Tuning a minibinder against an elongation factor Tu-type domain

The binder covers a stretch of beta strands and their adjoining loops on an elongation factor Tu-type domain-containing protein. The surface mixes hydrophobic side chains with arginines, a glutamate and a histidine.

The target sequence, which may be one domain of the protein, is: MVRILGRKRHKGEIIASRYPVGKFRVEKVLKVAFREVLVGEVLEGIIYPGYKLKGSSVGVIRAIEREHRKVDFAVAGDKVAIMMESPTKAEEGQILEVYQS

The starting binder, a helical design of 93 residues, is: MSKEEQLKEILKLSPDLKVRKLYEFISDNDFSEEEIKELLKEFKEAIKKSNYYEALQAAFDEGEKGGNLEALEKAFADFADDNPSFVFSLVHQ

A model of the two together, with the target as the first chain:
């Protein structure tokens, strides 16, 4: 059985909120240190760790980096890298809705 | 480039880069337990001089306590979750 060392796919999360609070455009998708990292731009709203991004599956934001520094949030216009705790399975060019819960 | 050739190139790197690339190399490939044991020898040597030494050593020790690949995998994933700056540093390379 062929197996990627130590890696298991995360189950998708559930979105409880009826309405999104923002939008995020994915420019690059990376898989680094067992985690999905999305590089892109916040188009609308504010994102915080713990918020969710709706891709092919629902991902939970673990951390955000802007200008090579970890930040506590990002706002519309910010170009950021987002480390996902659970993956979105997004593709380059996709715009993902942001959900608080 | 073959995995063996990739490893030889990684082993030439400075301590911090070597640790980062070995972590990535182990996490992104499906090595056998025996191959992992050999890679961990190189990893142990590299982390001694890493800026992430204490956290990496703790994650490594926790994974080895479990005695299987799943325990090691969880410990390294937990390390990534607790050390996003390490993860982001790999994005910039």
């Amino acid at each position: 059985m062929v197996r990627i060392l130590g890696r298991k796919r995360h189950k998708g999360e559930i979105i409880a909120s009826r309405y999104p609070v923002g939008k995020f455009r994915v420019e690059k998708v990376l898989k680094v240190a067992f985690r999905e990292v999305l590089v892109g731009e916040v188009l609308e709203g504010i994102i915080y760790p713990g918020y969710k991004l709706k891709g092919s599956s629902v991902g939970v934001i673990r951390a955000i980096e802007r200008e090579h520094r970890k930040v506590d949030f990002a706002v519309a216009g910010d170009k950021v890298a987002i480390m996902m705790e659970s993956p979105t399975k997004a593709e380059e060019g996709q715009i993902l809705e942001v959900y608080q819960s | 480039m073959s995995k063996e050739e990739q490893l030889k190139e990684i082993l030439k790197l400075s301590p911090d880069l070597k640790v980062r690339k070995l972590y990535e190399f182990i996490s992104d490939n499906d090595f056998s337990e025996e191959e992992i044991k050999e890679l961990l020898k190189e990893f142990k040597e590299a982390i001694k001089k890493s800026n992430y030494y204490e956290a990496l050593q703790a994650a490594f020790d926790e994974g080895e306590k479990g005695g299987n690949l799943e325990a090691l995998e969880k410990a390294f994933a937990d390390f990534a979750d607790d050390n996003p700056s390490f993860v982001f540093s790999l994005v910039h390379q």

The binder's sixth helix lies across the target's strands, reaching Val32, Ala63, Glu65 and Met83. Its fifth helix forms salt bridges with target Arg3, Arg35 and Arg62, and its second helix meets the target loop holding Ala33 and Phe34. Nothing here is measured: the structures are predicted, and each substitution's effect is inferred from them. Every mutant is made from the best design so far, called the template, and compared with it.

Owing to Y23L, in the second helix, the complex is predicted to strengthen. Tyrosine rests against target Ala33 and Phe34, whereas leucine keeps only Phe34. The binder also shifts, so that its Arg20 hydrogen bonds to the backbone of target Lys31 and its Leu69 leaves target Leu5. The smaller side chain may let the helix settle better against the loop. This mutant becomes the template.

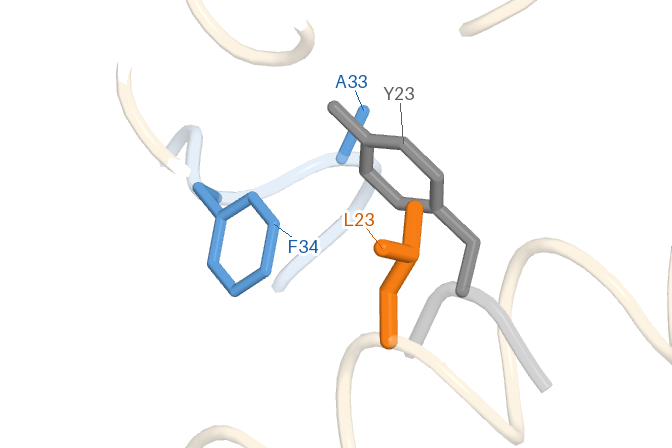
Y23L beside target Ala33 and Phe34, with the old binder laid onto the new pose, the old side chain gray, the new one orange and target residues blue. Here and below, any dashes link polar atoms that lie close in one sampled model; the description keeps to bonds found in a majority of the models.

Binding is next modelled for F88N, in the sixth helix, and it suffers badly. The phenylalanine ring lies over target Ala63, Ile64, Glu65, Ala81 and Met83, but with asparagine the binder cannot be placed reliably. A short polar amide is probably a poor cover for this mostly hydrophobic patch, and Phe88 stays.

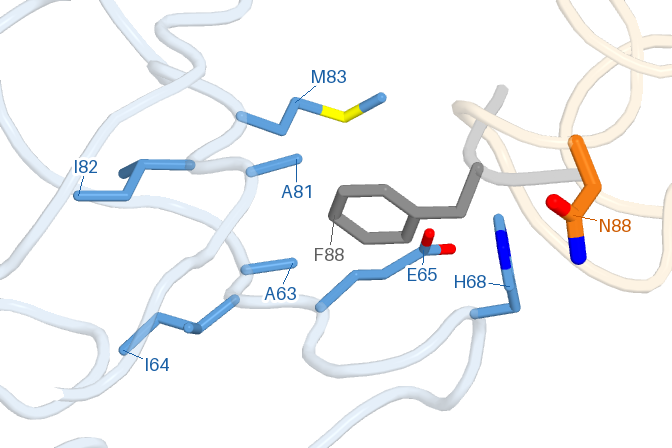
F88N with target residues including Ala63, Glu65, Ala81 and Met83.

With P84Y, in the same helix, the binder is expected to hold far more loosely than the template. Proline nestles against target Ala63, Lys70 and Met83, while the tyrosine mutant yields no dependable arrangement of the complex. The large ring may not fit, or proline's rigid backbone may help shape the helix. Pro84 is kept.

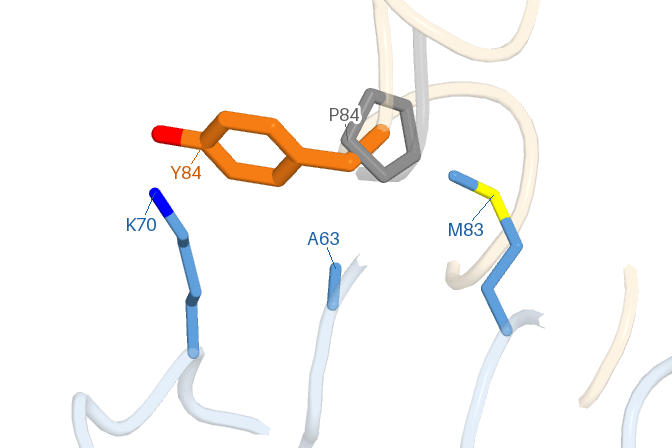
P84Y with target Ala63, Lys70 and Met83.

As a result of R20V, in the second helix, the predicted complex strengthens greatly. Arginine touches target Val32 and hydrogen bonds to the Lys31 backbone. Valine trades both for contact with target Ala33, and the binder shifts again. A compact hydrophobic group seems to suit this spot better than a long charged one, even at the cost of a hydrogen bond. Val20 joins the template.

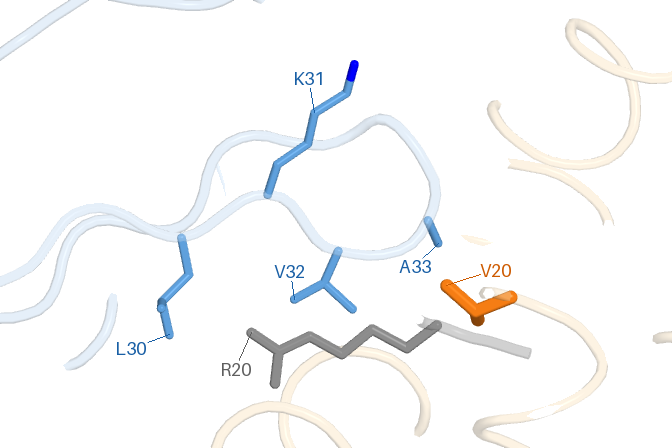
R20V with target Leu30, Lys31, Val32 and Ala33.

Evaluating S27T, farther along that helix, shows neither help nor harm to predicted binding. Serine touches target Phe34 and makes a backbone hydrogen bond with target Arg7, while threonine only grazes Phe34. Those contacts appear to count for little, and the template keeps serine.

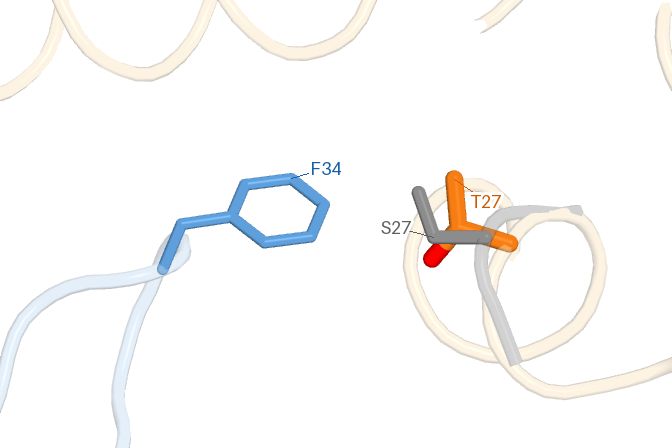
S27T with target Phe34.

The F88S mutant is predicted to bind much more weakly than the template. The ring's contacts across the target's strands give way to a complex with no trustworthy placement. Like asparagine, serine is presumably too small and polar to stand in, and it is dropped.

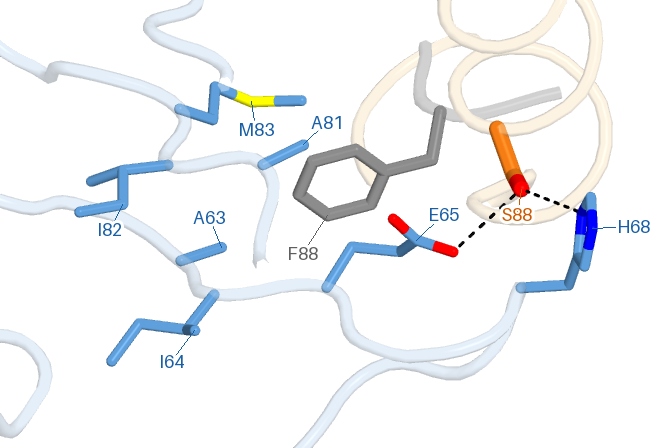
F88S with target residues including Ala63, Ile64, Glu65 and Met83.

Owing to L90V, in the sixth helix, the modelled complex grows stronger. Both side chains lean on target Val32, so the visible changes lie elsewhere. Binder Val20 moves from target Ala33 to Val32, binder Ala77 reaches target Phe34, and binder Val91 leaves target Leu30. The shorter side chain may make room for both helices around Val32. Val90 is carried forward.

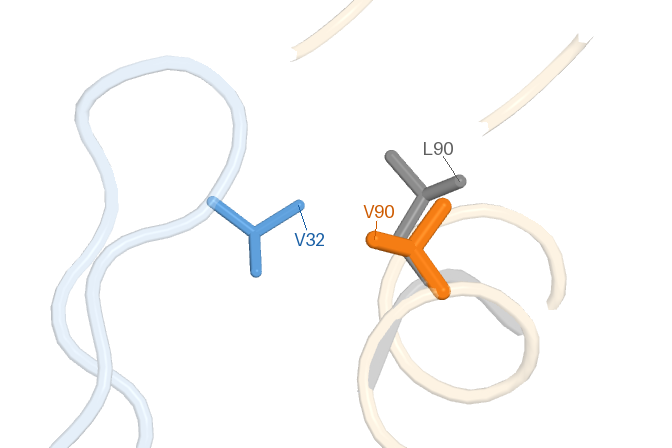
L90V with target Val32.

Binding is then computed for F88L, which hurts it severely. Leucine retains target Glu65 and Ala81 but misses Ala63, Ile64 and Met83, and binder Pro84 loses Met83 too. Hydrophobicity alone appears insufficient here, so the template is unchanged.

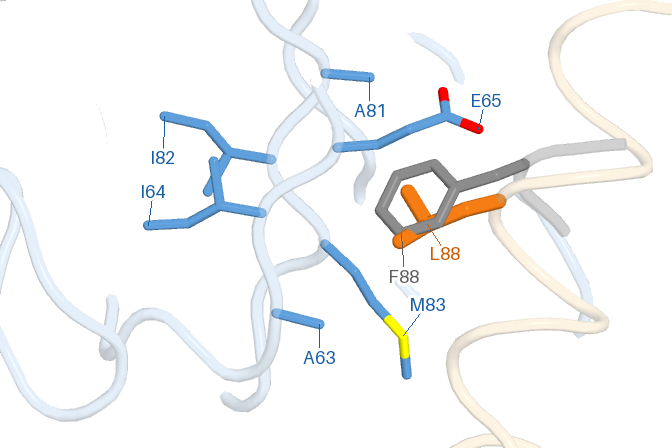
F88L with target residues including Ala63, Glu65, Ala81 and Met83.

With F88M, predicted binding is far looser than the template's. Methionine reaches target Glu65, Ala81, Ile82 and Met83, but gives up Ala63 and Ile64. Binder Pro84 comes away from target Lys70 and Met83, although binder Val91 regains target Leu30. A flexible chain probably cannot reproduce the ring's broad, flat face, and the mutant is set aside.

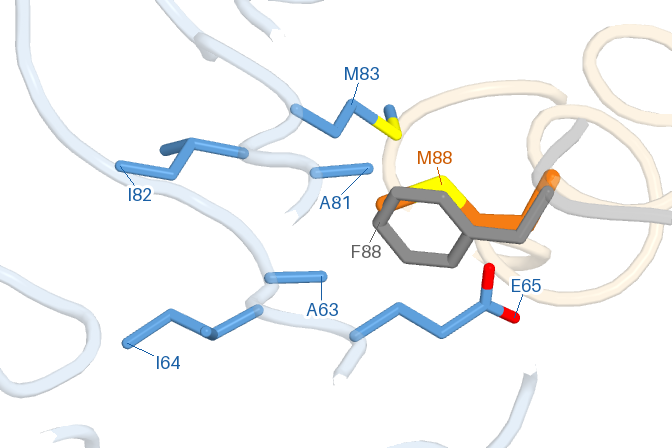
F88M with target residues including Glu65, Ala81, Ile82 and Met83.

Because of H92L, near the binder's C terminus, the complex is expected to weaken sharply. Histidine sits against target Glu65 and His68 and hydrogen bonds to the glutamate. Leucine touches only His68, while binder Val91 picks up target Leu30. The likely cost is the loss of a polar partner for the carboxylate, and His92 remains.

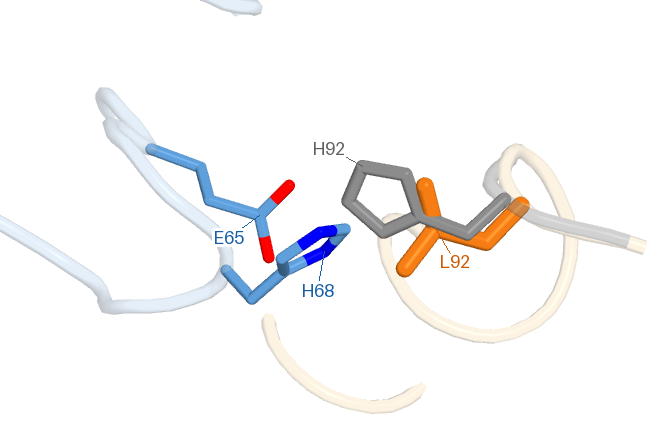
H92L with target Glu65 and His68.

Binding is modelled for D78G, in the fifth helix, and comes out about the same. Neither residue makes lasting contact with the target. Elsewhere, binder Val91 gains target Leu30 and binder Ala77 loses target Phe34, an apparently even exchange. The template retains Asp78.

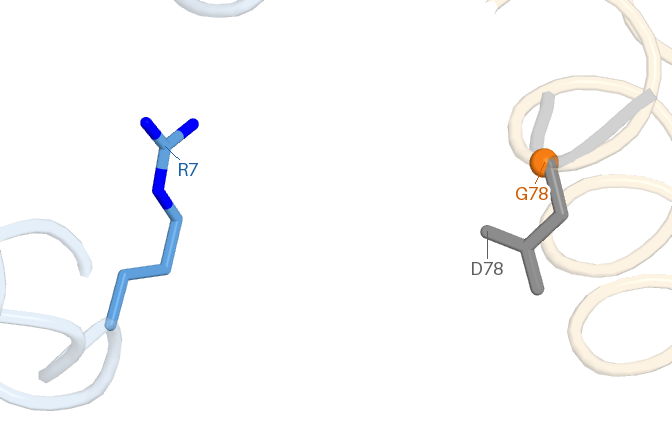
D78G with target Arg7.

The F43V mutant, altered in the third helix, is predicted to bind more tightly than the template. Neither side chain has a steady contact with the target, though binder Phe76 replaces Ala77 against target Phe34. A change in the binder's internal packing is possible, but the contacts do not establish the cause. Val43 enters the template.

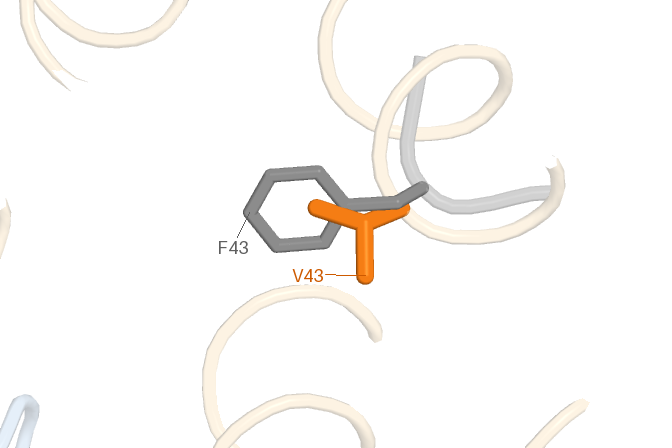
F43V, with no target residue close enough to be drawn.

After E62A, in the fourth helix, the predicted complex stays about as strong as before. Neither glutamate nor alanine engages the target, which fits the neutral result. The substitution is not kept.

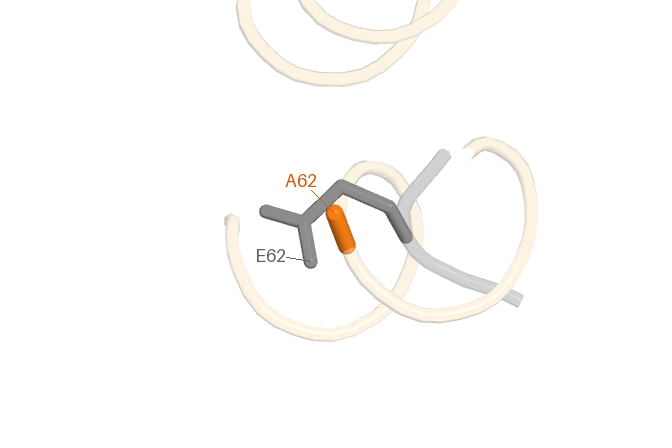
E62A, with no target residue near enough to appear.

Binding is computed for V20L, which hurts it. Valine rests on target Val32, whereas leucine meets Ala33, and binder Ser27 loses target Phe34. Valine also touches Ala33 when first introduced, so that contact is unlikely to be the fault. More plausibly, the longer side chain nudges the second helix out of place. Val20 stays.

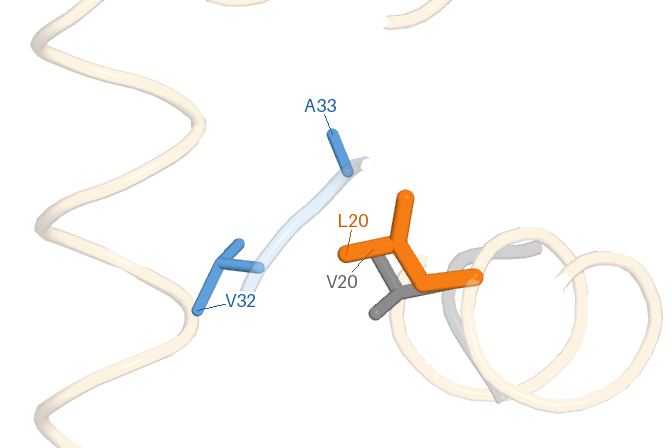
V20L with target Val32 and Ala33.

With S27T, now made on the updated template, predicted binding is on par. This time serine and threonine both lie against target Phe34, and the extra methyl group seems to add nothing. Serine is again retained.

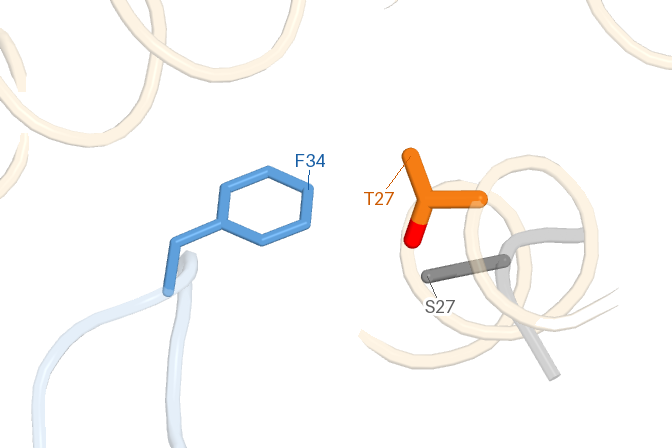
S27T beside target Phe34.

Owing to F88L, also repeated on this template, the modelled complex weakens greatly. Of the ring's contacts, leucine keeps only target Glu65. Binder Asp82 loses its salt bridge to target Arg62, binder Pro84 leaves target Met83, and binder His92 loses a hydrogen bond to target His68. The ring may therefore help seat its neighbours, and it stays.

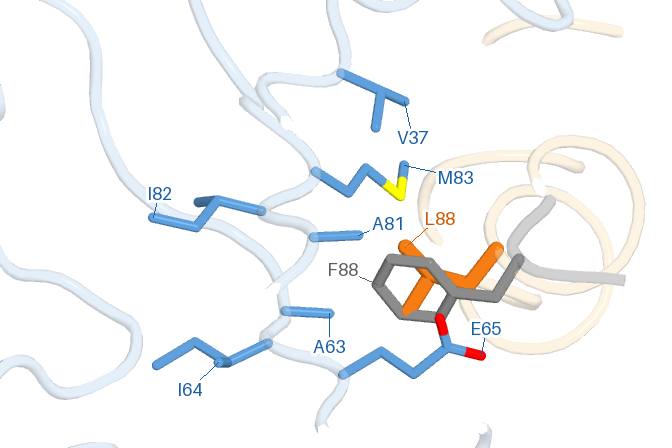
F88L with target residues including Val37, Ala63, Glu65 and Met83.

Binding is evaluated for F88I, which is predicted to hurt it badly. Isoleucine touches target Glu65 and His68, abandoning Ala63, Ile64, Ala81 and Met83. Binder Ala77 gains target Arg35, but binder Pro84 and Val91 lose target Ala63 and Val37, respectively, and binder His92 no longer hydrogen bonds to His68. The branched side chain seems unable to span the patch, and it is rejected.

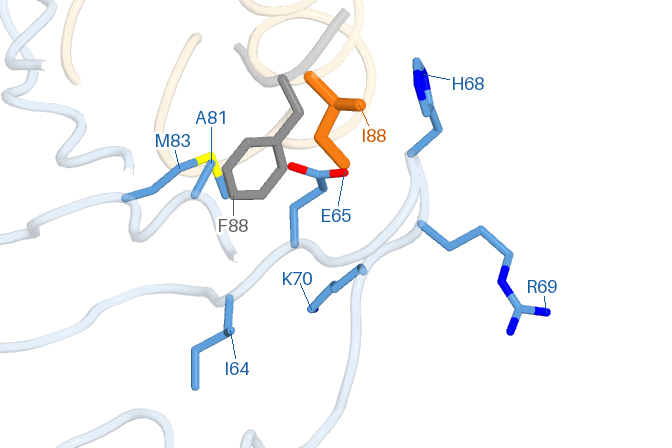
F88I with target residues including Ile64, Glu65, His68 and Met83.

The best design combines R20V, Y23L, F43V and L90V. It is predicted to bind far better than the starting binder, with a confidently modelled interface.

Its sequence is: MSKEEQLKEILKLSPDLKVVKLLEFISDNDFSEEEIKELLKEVKEAIKKSNYYEALQAAFDEGEKGGNLEALEKAFADFADDNPSFVFSVVHQ

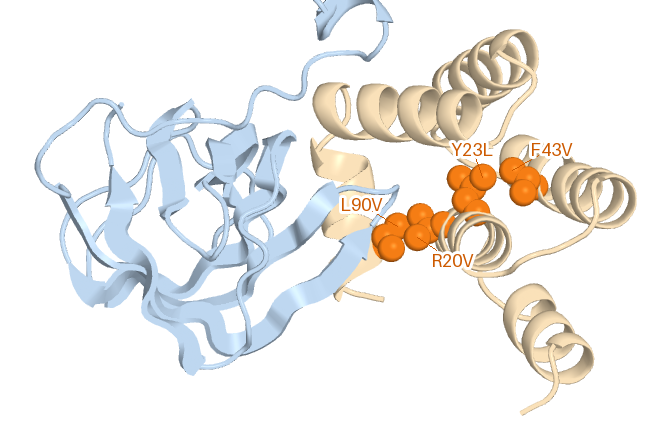
The whole final complex, with the target pale blue, the binder pale orange and the side chains that differ from the start as orange spheres.

For this target, the predictions favor an interface built around the binder's sixth helix. Phe88 supplies a flat aromatic face for target Ala63, Ile64, Glu65, Ala81 and Met83, compact Pro84 fits beside it, and His92 offers hydrogen bonds to target Glu65 and His68. Binder Val87 and Val91 add hydrophobic contact, and Asp81 and Asp82 pair with target Arg35 and Arg62, though no mutant tests those positions.

Around target Val32 and Phe34, the predictions favor modest hydrophobic side chains: valine at binder positions 20 and 90, and leucine at 23. Valine is also preferred at 43, away from the interface, for unclear reasons. The changes to avoid are a polar or aliphatic replacement for Phe88, a bulky tyrosine at 84, a leucine that removes the hydrogen bonding at 92, and longer side chains at 20.